User: What surface does this minibinder cover on its target, a DUF1036 domain-containing protein from Hyphomicrobiales?

Target: MRWLVGAVLAGCVALPGTASAQNSNLNAIRVCNQTSKSISVAKASATGQTEKGKPIFMSQGWYTLAPSECNVLWQAPFVTRYYYVYAESSGSHWSGNYPMCVSDKAFRIADNQCAQGYKRRMFNEIDTRGKSGMFTYNFQGR

Starting binder: LAELIQDFNYTQFLYNEQKHDLELELVEPDISDADRAQVEAAIKALEADYARKKREYKAEAARQLQ

Structure prediction before any mutation:
Amino acid sequence: MRWLVGAVLAGCVALPGTASAQNSNLNAIRVCNQTSKSISVAKASATGQTEKGKPIFMSQGWYTLAPSECNVLWQAPFVTRYYYVYAESSGSHWSGNYPMCVSDKAFRIADNQCAQGYKRRMFNEIDTRGKSGMFTYNFQGR
Amino acid sequence: LAELIQDFNYTQFLYNEQKHDLELELVEPDISDADRAQVEAAIKALEADYARKKREYKAEAARQLQ
């Protein structure tokens, strides 16, 4: 259901499936390319669904950033604590410890098993706790 | 200035989501040539509209900093 994120909540608008924000002080998460290369970014977050007691994650990509370009990947409300980002360029990657599914082409994957020839990449975790305003995650030079 | 920035952040987020939805259509395995052309035209129109909004935002931000 894509329309559930369509409400930019500049105010207290009640929506179907509305939950209390995990962090009501955070307005947006953006990523910035602080390298001299074009990078391809993927994002992931929990769907709110579980399978056998484990959260199901949705990963999406690719968001291409030119050198010095920034992109807003999430807008309030933030209903979960953790959000995940990953980036790669020719011969370089910006990885963490959290496996998510990706594809070589544009994708939206909600399958923790990475079926159908999807690949795994290791994403970085963004903890929203204690953040406010617009938080920037920087991909720095390599 | 804060309101201008928040409005543009939302505009950028919407642009990214709309463009991503169109890019997903391009990778459908059975997309027709006519549908592909229509989707590609929609992407170009979306990019042009966003480029205009970005220029307007930069100009207005510069005015508010004067």

Reply: Its first helix lies along the target strand from Cys70 to Gln75, crosses Lys43, Gln60 and Tyr63, and reaches the stretch from Lys105 to Arg108. All structures and binding effects here are computed and would need confirming by experiment. Each variant is compared with the parent sequence, the best design so far.

User: What does swapping binder glutamine 12 to asparagine do?

Reply: Predicted binding is much stronger, and this becomes the parent sequence. Glutamine hydrogen-bonds to the backbone of target Cys70 and Val72. Asparagine keeps the Val72 bond and gains one to target Asn71, which loses its bond to binder Asn16. The shorter amide may fit better against this strand.

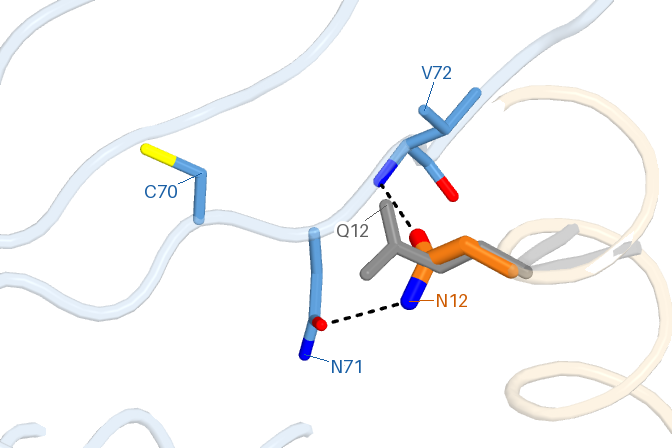
Glutamine 12 (gray) to asparagine (orange), with target Cys70, Asn71 and Val72 in blue. Dashes in these pictures mark polar contacts in a single prediction; the text follows the consensus of the predictions, so the two can differ.

User: And phenylalanine 13 to tyrosine?

Reply: The calculation disfavors it. Either ring rests against target Val72, Leu73, Trp74 and Gln75, but the binder shifts, perhaps to accommodate a hydroxyl on a largely nonpolar patch.

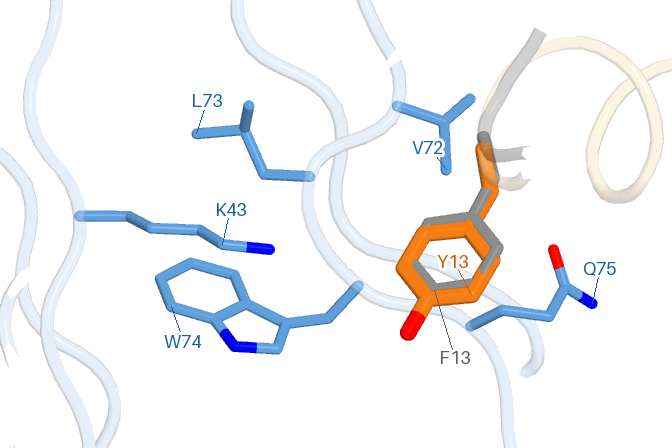
Phenylalanine 13 to tyrosine, with target Val72 through Gln75.

User: What about histidine 20 to threonine?

Reply: The modelled interface deteriorates sharply. Histidine lies against target Gln60, Gly61 and Tyr63 and hydrogen-bonds to the backbones of Gly61 and Phe107. Threonine touches only Gln60, apparently too short to bridge the two target segments. A new bond from binder Glu17 to target Gln60 does not compensate.

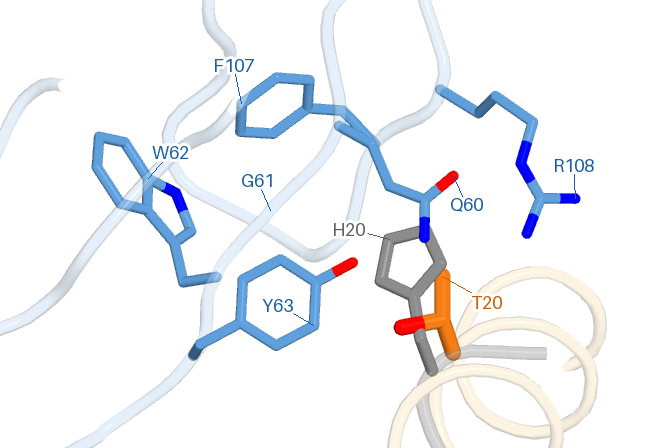
Histidine 20 to threonine, with target Gln60, Gly61, Tyr63 and Phe107.

User: How does glutamate 17 to proline fare?

Reply: It is computed to be highly unfavorable. Glutamate forms a salt bridge with target Lys43 and a hydrogen bond to Tyr63, whereas the proline variant cannot be placed reliably. Proline removes the charge and probably disrupts the helix too.

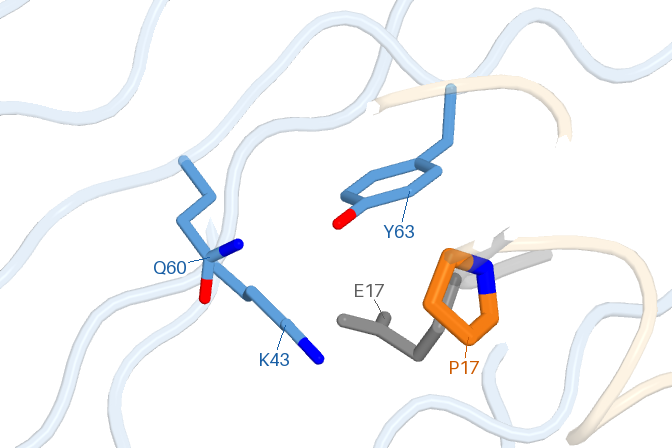
Glutamate 17 to proline, with target Lys43, Gln60 and Tyr63.

User: Leucine 24 to tyrosine?

Reply: Predicted affinity decreases. Leucine nestles against target Ala106, Phe107 and Arg108. Tyrosine loses Ala106, although binder Glu17 gains a bond to target Gln60. A flat ring may follow this surface less well than a branched chain.

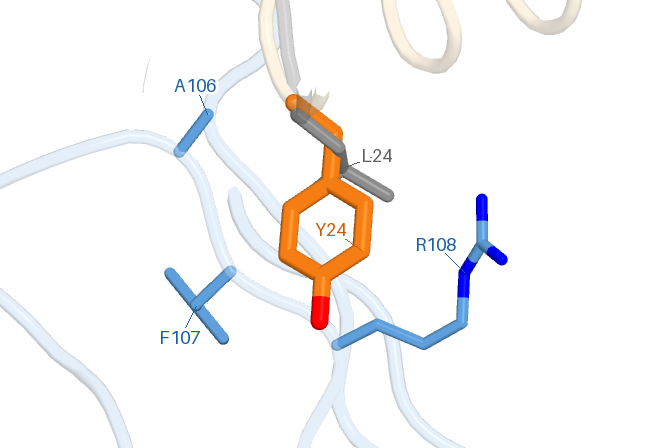
Leucine 24 to tyrosine, with target Ala106, Phe107 and Arg108.

User: What happens with phenylalanine 13 to leucine?

Reply: Predicted binding is much weaker. Leucine still meets target Val72 and Leu73 but misses Trp74 and Gln75, suggesting that the ring's reach matters as well as its hydrophobicity.

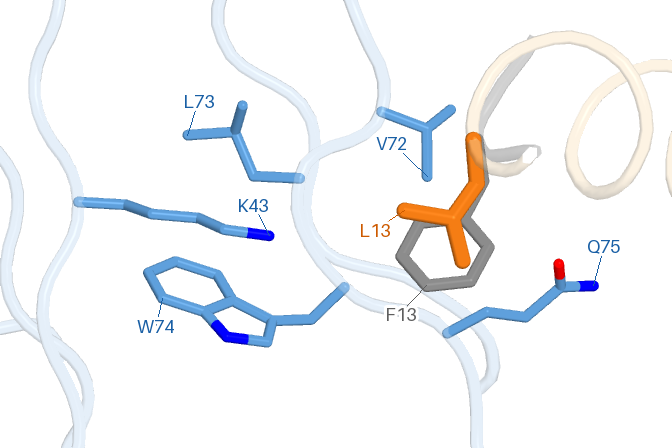
Phenylalanine 13 to leucine, with target Val72 through Gln75.

User: And glutamate 17 to glutamine?

Reply: This variant is disfavored by the calculation. The links to target Lys43 and Tyr63 disappear, and nothing lasting replaces them. Glutamine is similar in size but neutral, which points to a role for the charge.

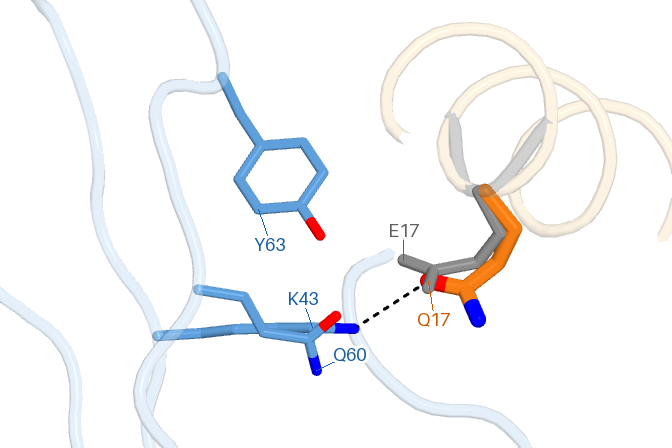
Glutamate 17 to glutamine, with target Lys43, Gln60 and Tyr63.

User: What about asparagine 12 to isoleucine?

Reply: Predicted affinity decreases steeply. Isoleucine touches target Asn71 and Val72, but its hydrocarbon side chain cannot make asparagine's hydrogen bonds to them, a likely source of the penalty. Binder Phe13 also loses touch with target Val72.

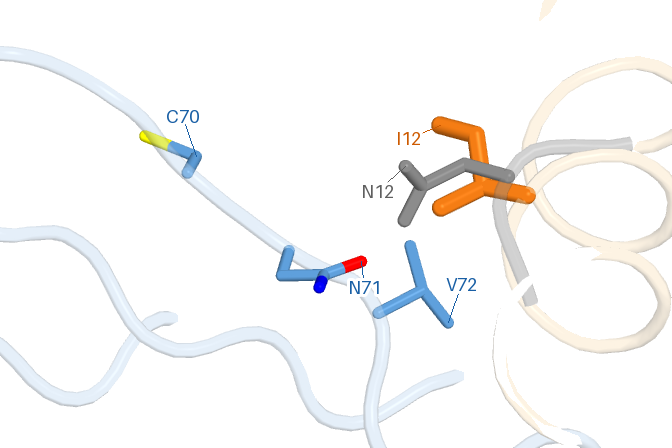
Asparagine 12 to isoleucine, with target Cys70, Asn71 and Val72.

User: How does asparagine 9 to isoleucine fare?

Reply: The modelled interface improves, and the swap joins Asn12 in the parent sequence. Asparagine at position 9 meets only target Val72, while isoleucine also reaches Ala28 and Met134, plausibly burying more nonpolar surface. Binder Gln6 gains contact with target Asn27 as well.

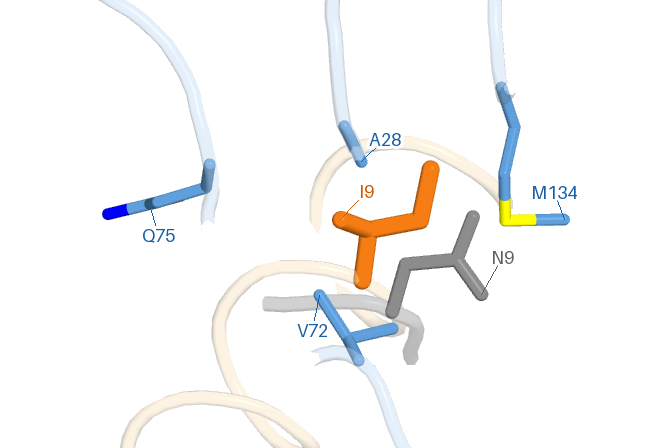
Asparagine 9 to isoleucine, with target Ala28, Val72 and Met134.

User: Lysine 58 to arginine?

Reply: Predicted binding is essentially unchanged, so lysine stays. This position is on the binder's second helix, where neither residue holds a contact with the target. Binder Ile9 slips away from target Ala28 without evident cost.

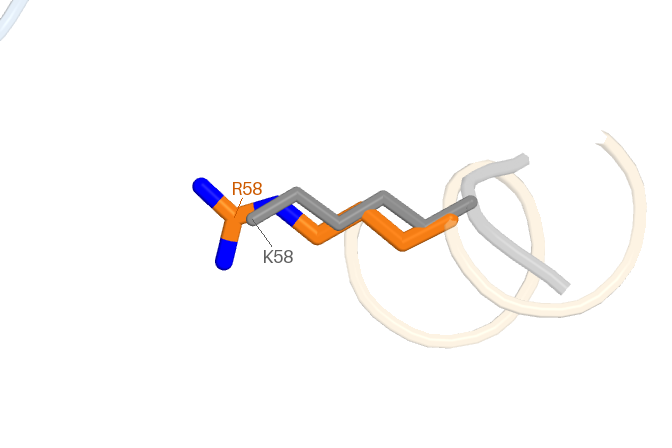
Lysine 58 to arginine, with no target residue near enough to show.

User: What does glutamate 17 to glutamine do in the current parent sequence?

Reply: The calculation strongly disfavors it. Here glutamate pairs with target Lys43 and hydrogen-bonds to Gln60 and Tyr63. Glutamine holds none of these and the binder moves, suggesting that the carboxylate helps position the helix.

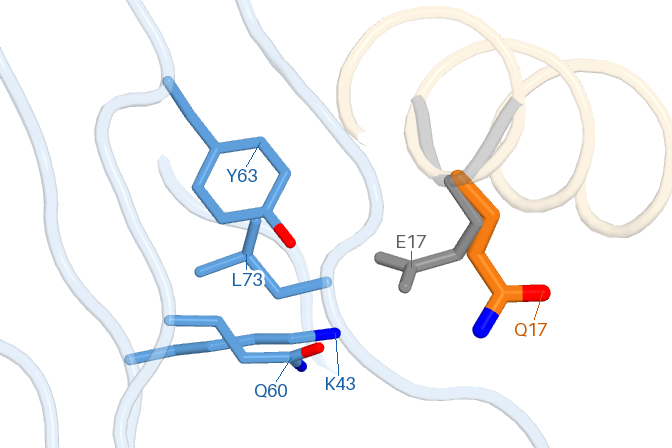
Glutamate 17 to glutamine, with target Lys43, Gln60, Tyr63 and Leu73.

User: And asparagine 12 to glutamine?

Reply: The modelled interface deteriorates greatly. Glutamine stays against target Val72 but loses the bond to its backbone, and binder Ile9 loses target Ala28. The extra methylene may make the amide harder to seat.

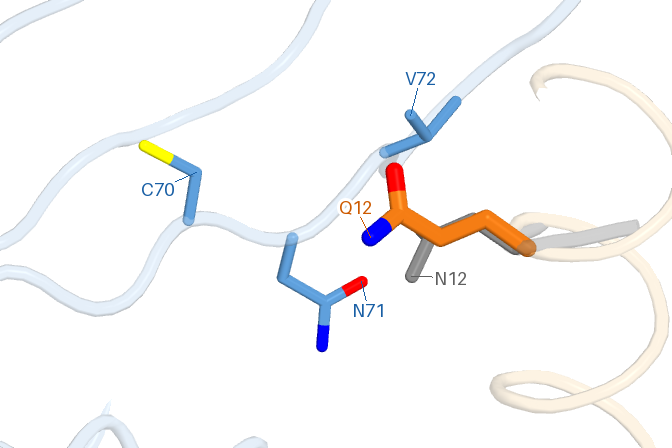
Asparagine 12 to glutamine, with target Cys70, Asn71 and Val72.

User: What about glutamate 17 to aspartate?

Reply: Predicted binding is weaker. Aspartate keeps the charge but has no persistent contact with target Lys43, Gln60 or Tyr63, presumably because it is too short. Binder Ile9 again loses target Ala28.

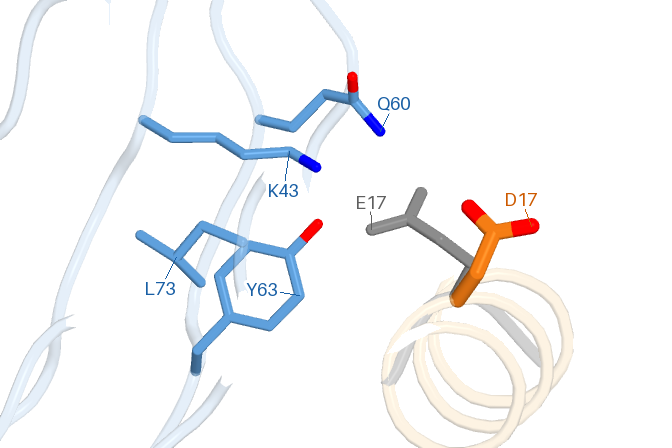
Glutamate 17 to aspartate, with target Lys43, Gln60 and Tyr63.

User: Tyrosine 10 to lysine?

Reply: Predicted affinity increases, and Lys10 enters the parent sequence. Tyrosine leans on target Gln75, which lysine only grazes, so the contacts do not explain the gain.

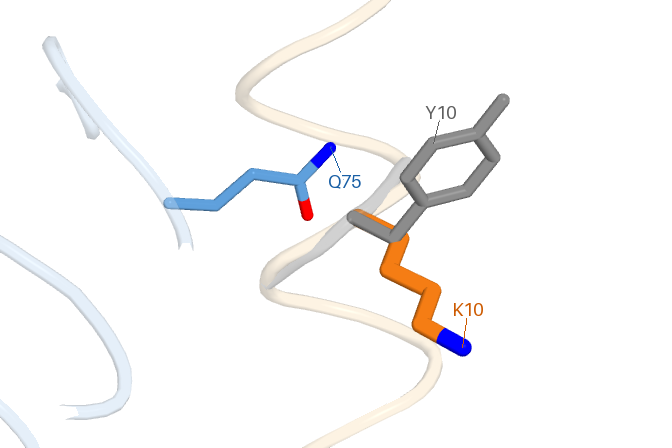
Tyrosine 10 to lysine, with target Gln75.

User: What happens with asparagine 12 to threonine?

Reply: It is computed to be very unfavorable. Threonine touches target Val72 without the backbone hydrogen bond, and binder Val27 loses target Ala106. The hydroxyl probably cannot reach as far as the amide, and branching near the backbone tends to suit helices poorly.

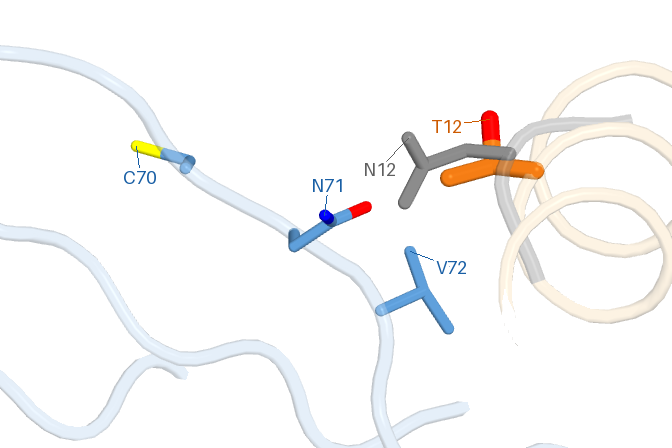
Asparagine 12 to threonine, with target Cys70, Asn71 and Val72.

User: And glutamine 6 to tyrosine?

Reply: Predicted affinity stays about level, and the swap is not kept. Tyrosine retains the contact with target Asn27 and adds a hydrogen bond to it. At the edge of the site, that bond may merely replace one to water.

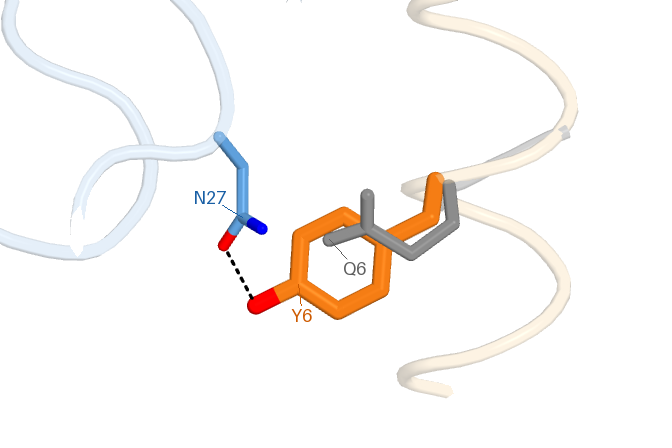
Glutamine 6 to tyrosine, with target Asn27.

User: How does asparagine 12 to glutamine fare now that the binder has Lys10?

Reply: The calculation disfavors it. This time glutamine bonds to the backbone of target Cys70 as well as Val72 and touches Asn71, which also gains a bond from binder Asn16. However, binder Phe13 loses target Val72, and binder Val27 loses target Ala106. The longer side chain may gain local bonds at the expense of fit elsewhere.

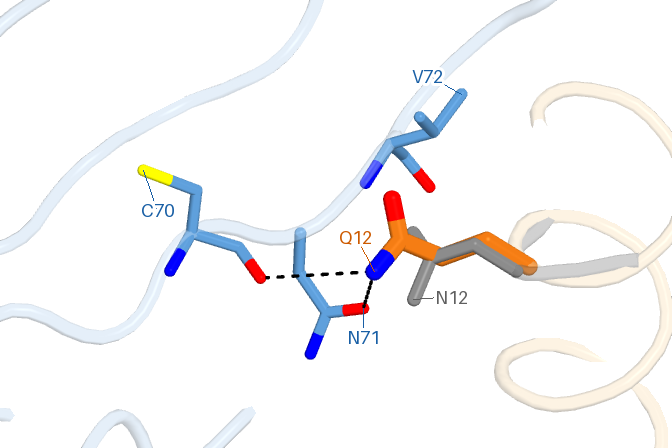
Asparagine 12 to glutamine, with target Cys70, Asn71 and Val72.

User: Glutamine 6 to arginine?

Reply: The calculation is largely indifferent, so glutamine remains. Arginine gives up target Asn27 and finds no stable partner, which suggests that this contact contributes little.

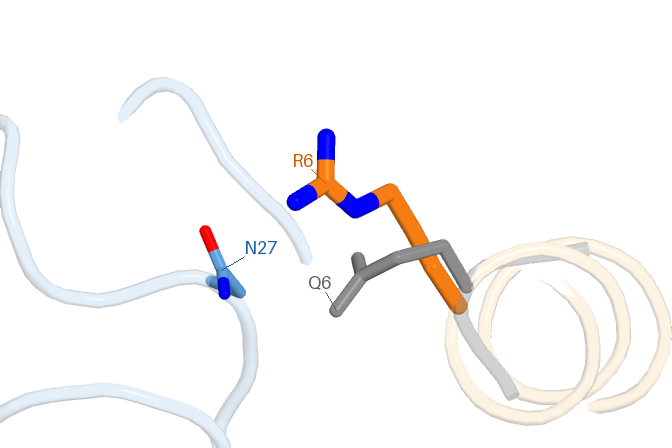
Glutamine 6 to arginine, with target Asn27.

User: What about valine 27 to aspartate?

Reply: The modelled interface deteriorates. Valine sits against target loop residues Lys105 and Ala106. Aspartate still touches Lys105, without a salt bridge, and trades packing against Ala106 for a bond to its backbone. That may not repay the cost of stripping water from a charge.

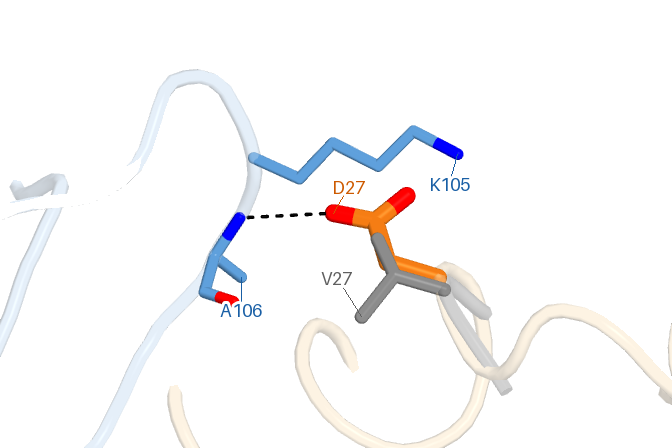
Valine 27 to aspartate, with target Lys105 and Ala106.

User: Which design comes out best overall?

Reply: The one combining asparagine 9 to isoleucine, tyrosine 10 to lysine and glutamine 12 to asparagine. Its predicted binding is much stronger than the starting binder's, and its interface is modelled with confidence.

Final binder: LAELIQDFIKTNFLYNEQKHDLELELVEPDISDADRAQVEAAIKALEADYARKKREYKAEAARQLQ

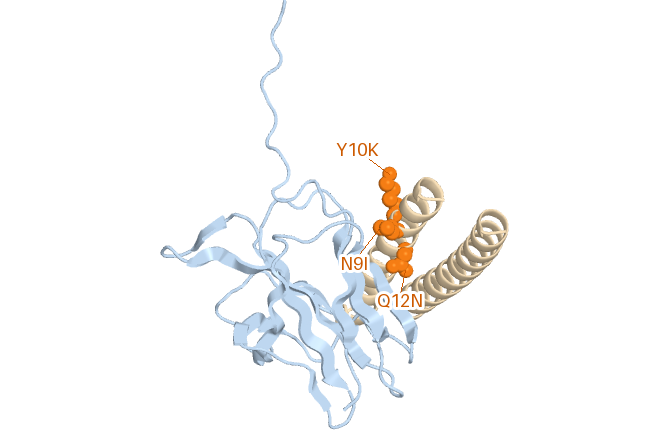
The final complex, with the target pale blue, the binder pale orange and the changed side chains as orange spheres.

User: What does this target want from a binder?

Reply: The predictions favor a helix face with nonpolar side chains around closely fitted polar ones. On the nonpolar side, binder Ile9 covers target Ala28, Val72 and Met134, and the ring of binder Phe13 spans target Val72 through Gln75. Binder Leu24 and Val27 supply aliphatic packing along target Lys105 through Arg108.

For the polar positions, they favor a short amide at 12 for the backbone of target Val72, a long acidic side chain at 17 for target Lys43 and Tyr63, and histidine at 20 to bridge target Gly61 and Phe107. Binder Asn16 also bonds to the backbone of target Val72, and binder Asp21 pairs with target Arg108, though no swap tests either. Lysine is favored over tyrosine at binder position 10 for unclear reasons, while positions 6 and 58 tolerate the swaps tried.

In the binder, the predictions argue against glutamine, isoleucine or threonine at 12, leucine or tyrosine at 13, a neutral or shorter residue or proline at 17, threonine at 20, tyrosine at 24 and aspartate at 27. An extra hydrogen bond alone does not ensure stronger predicted binding, particularly when packing is lost with it.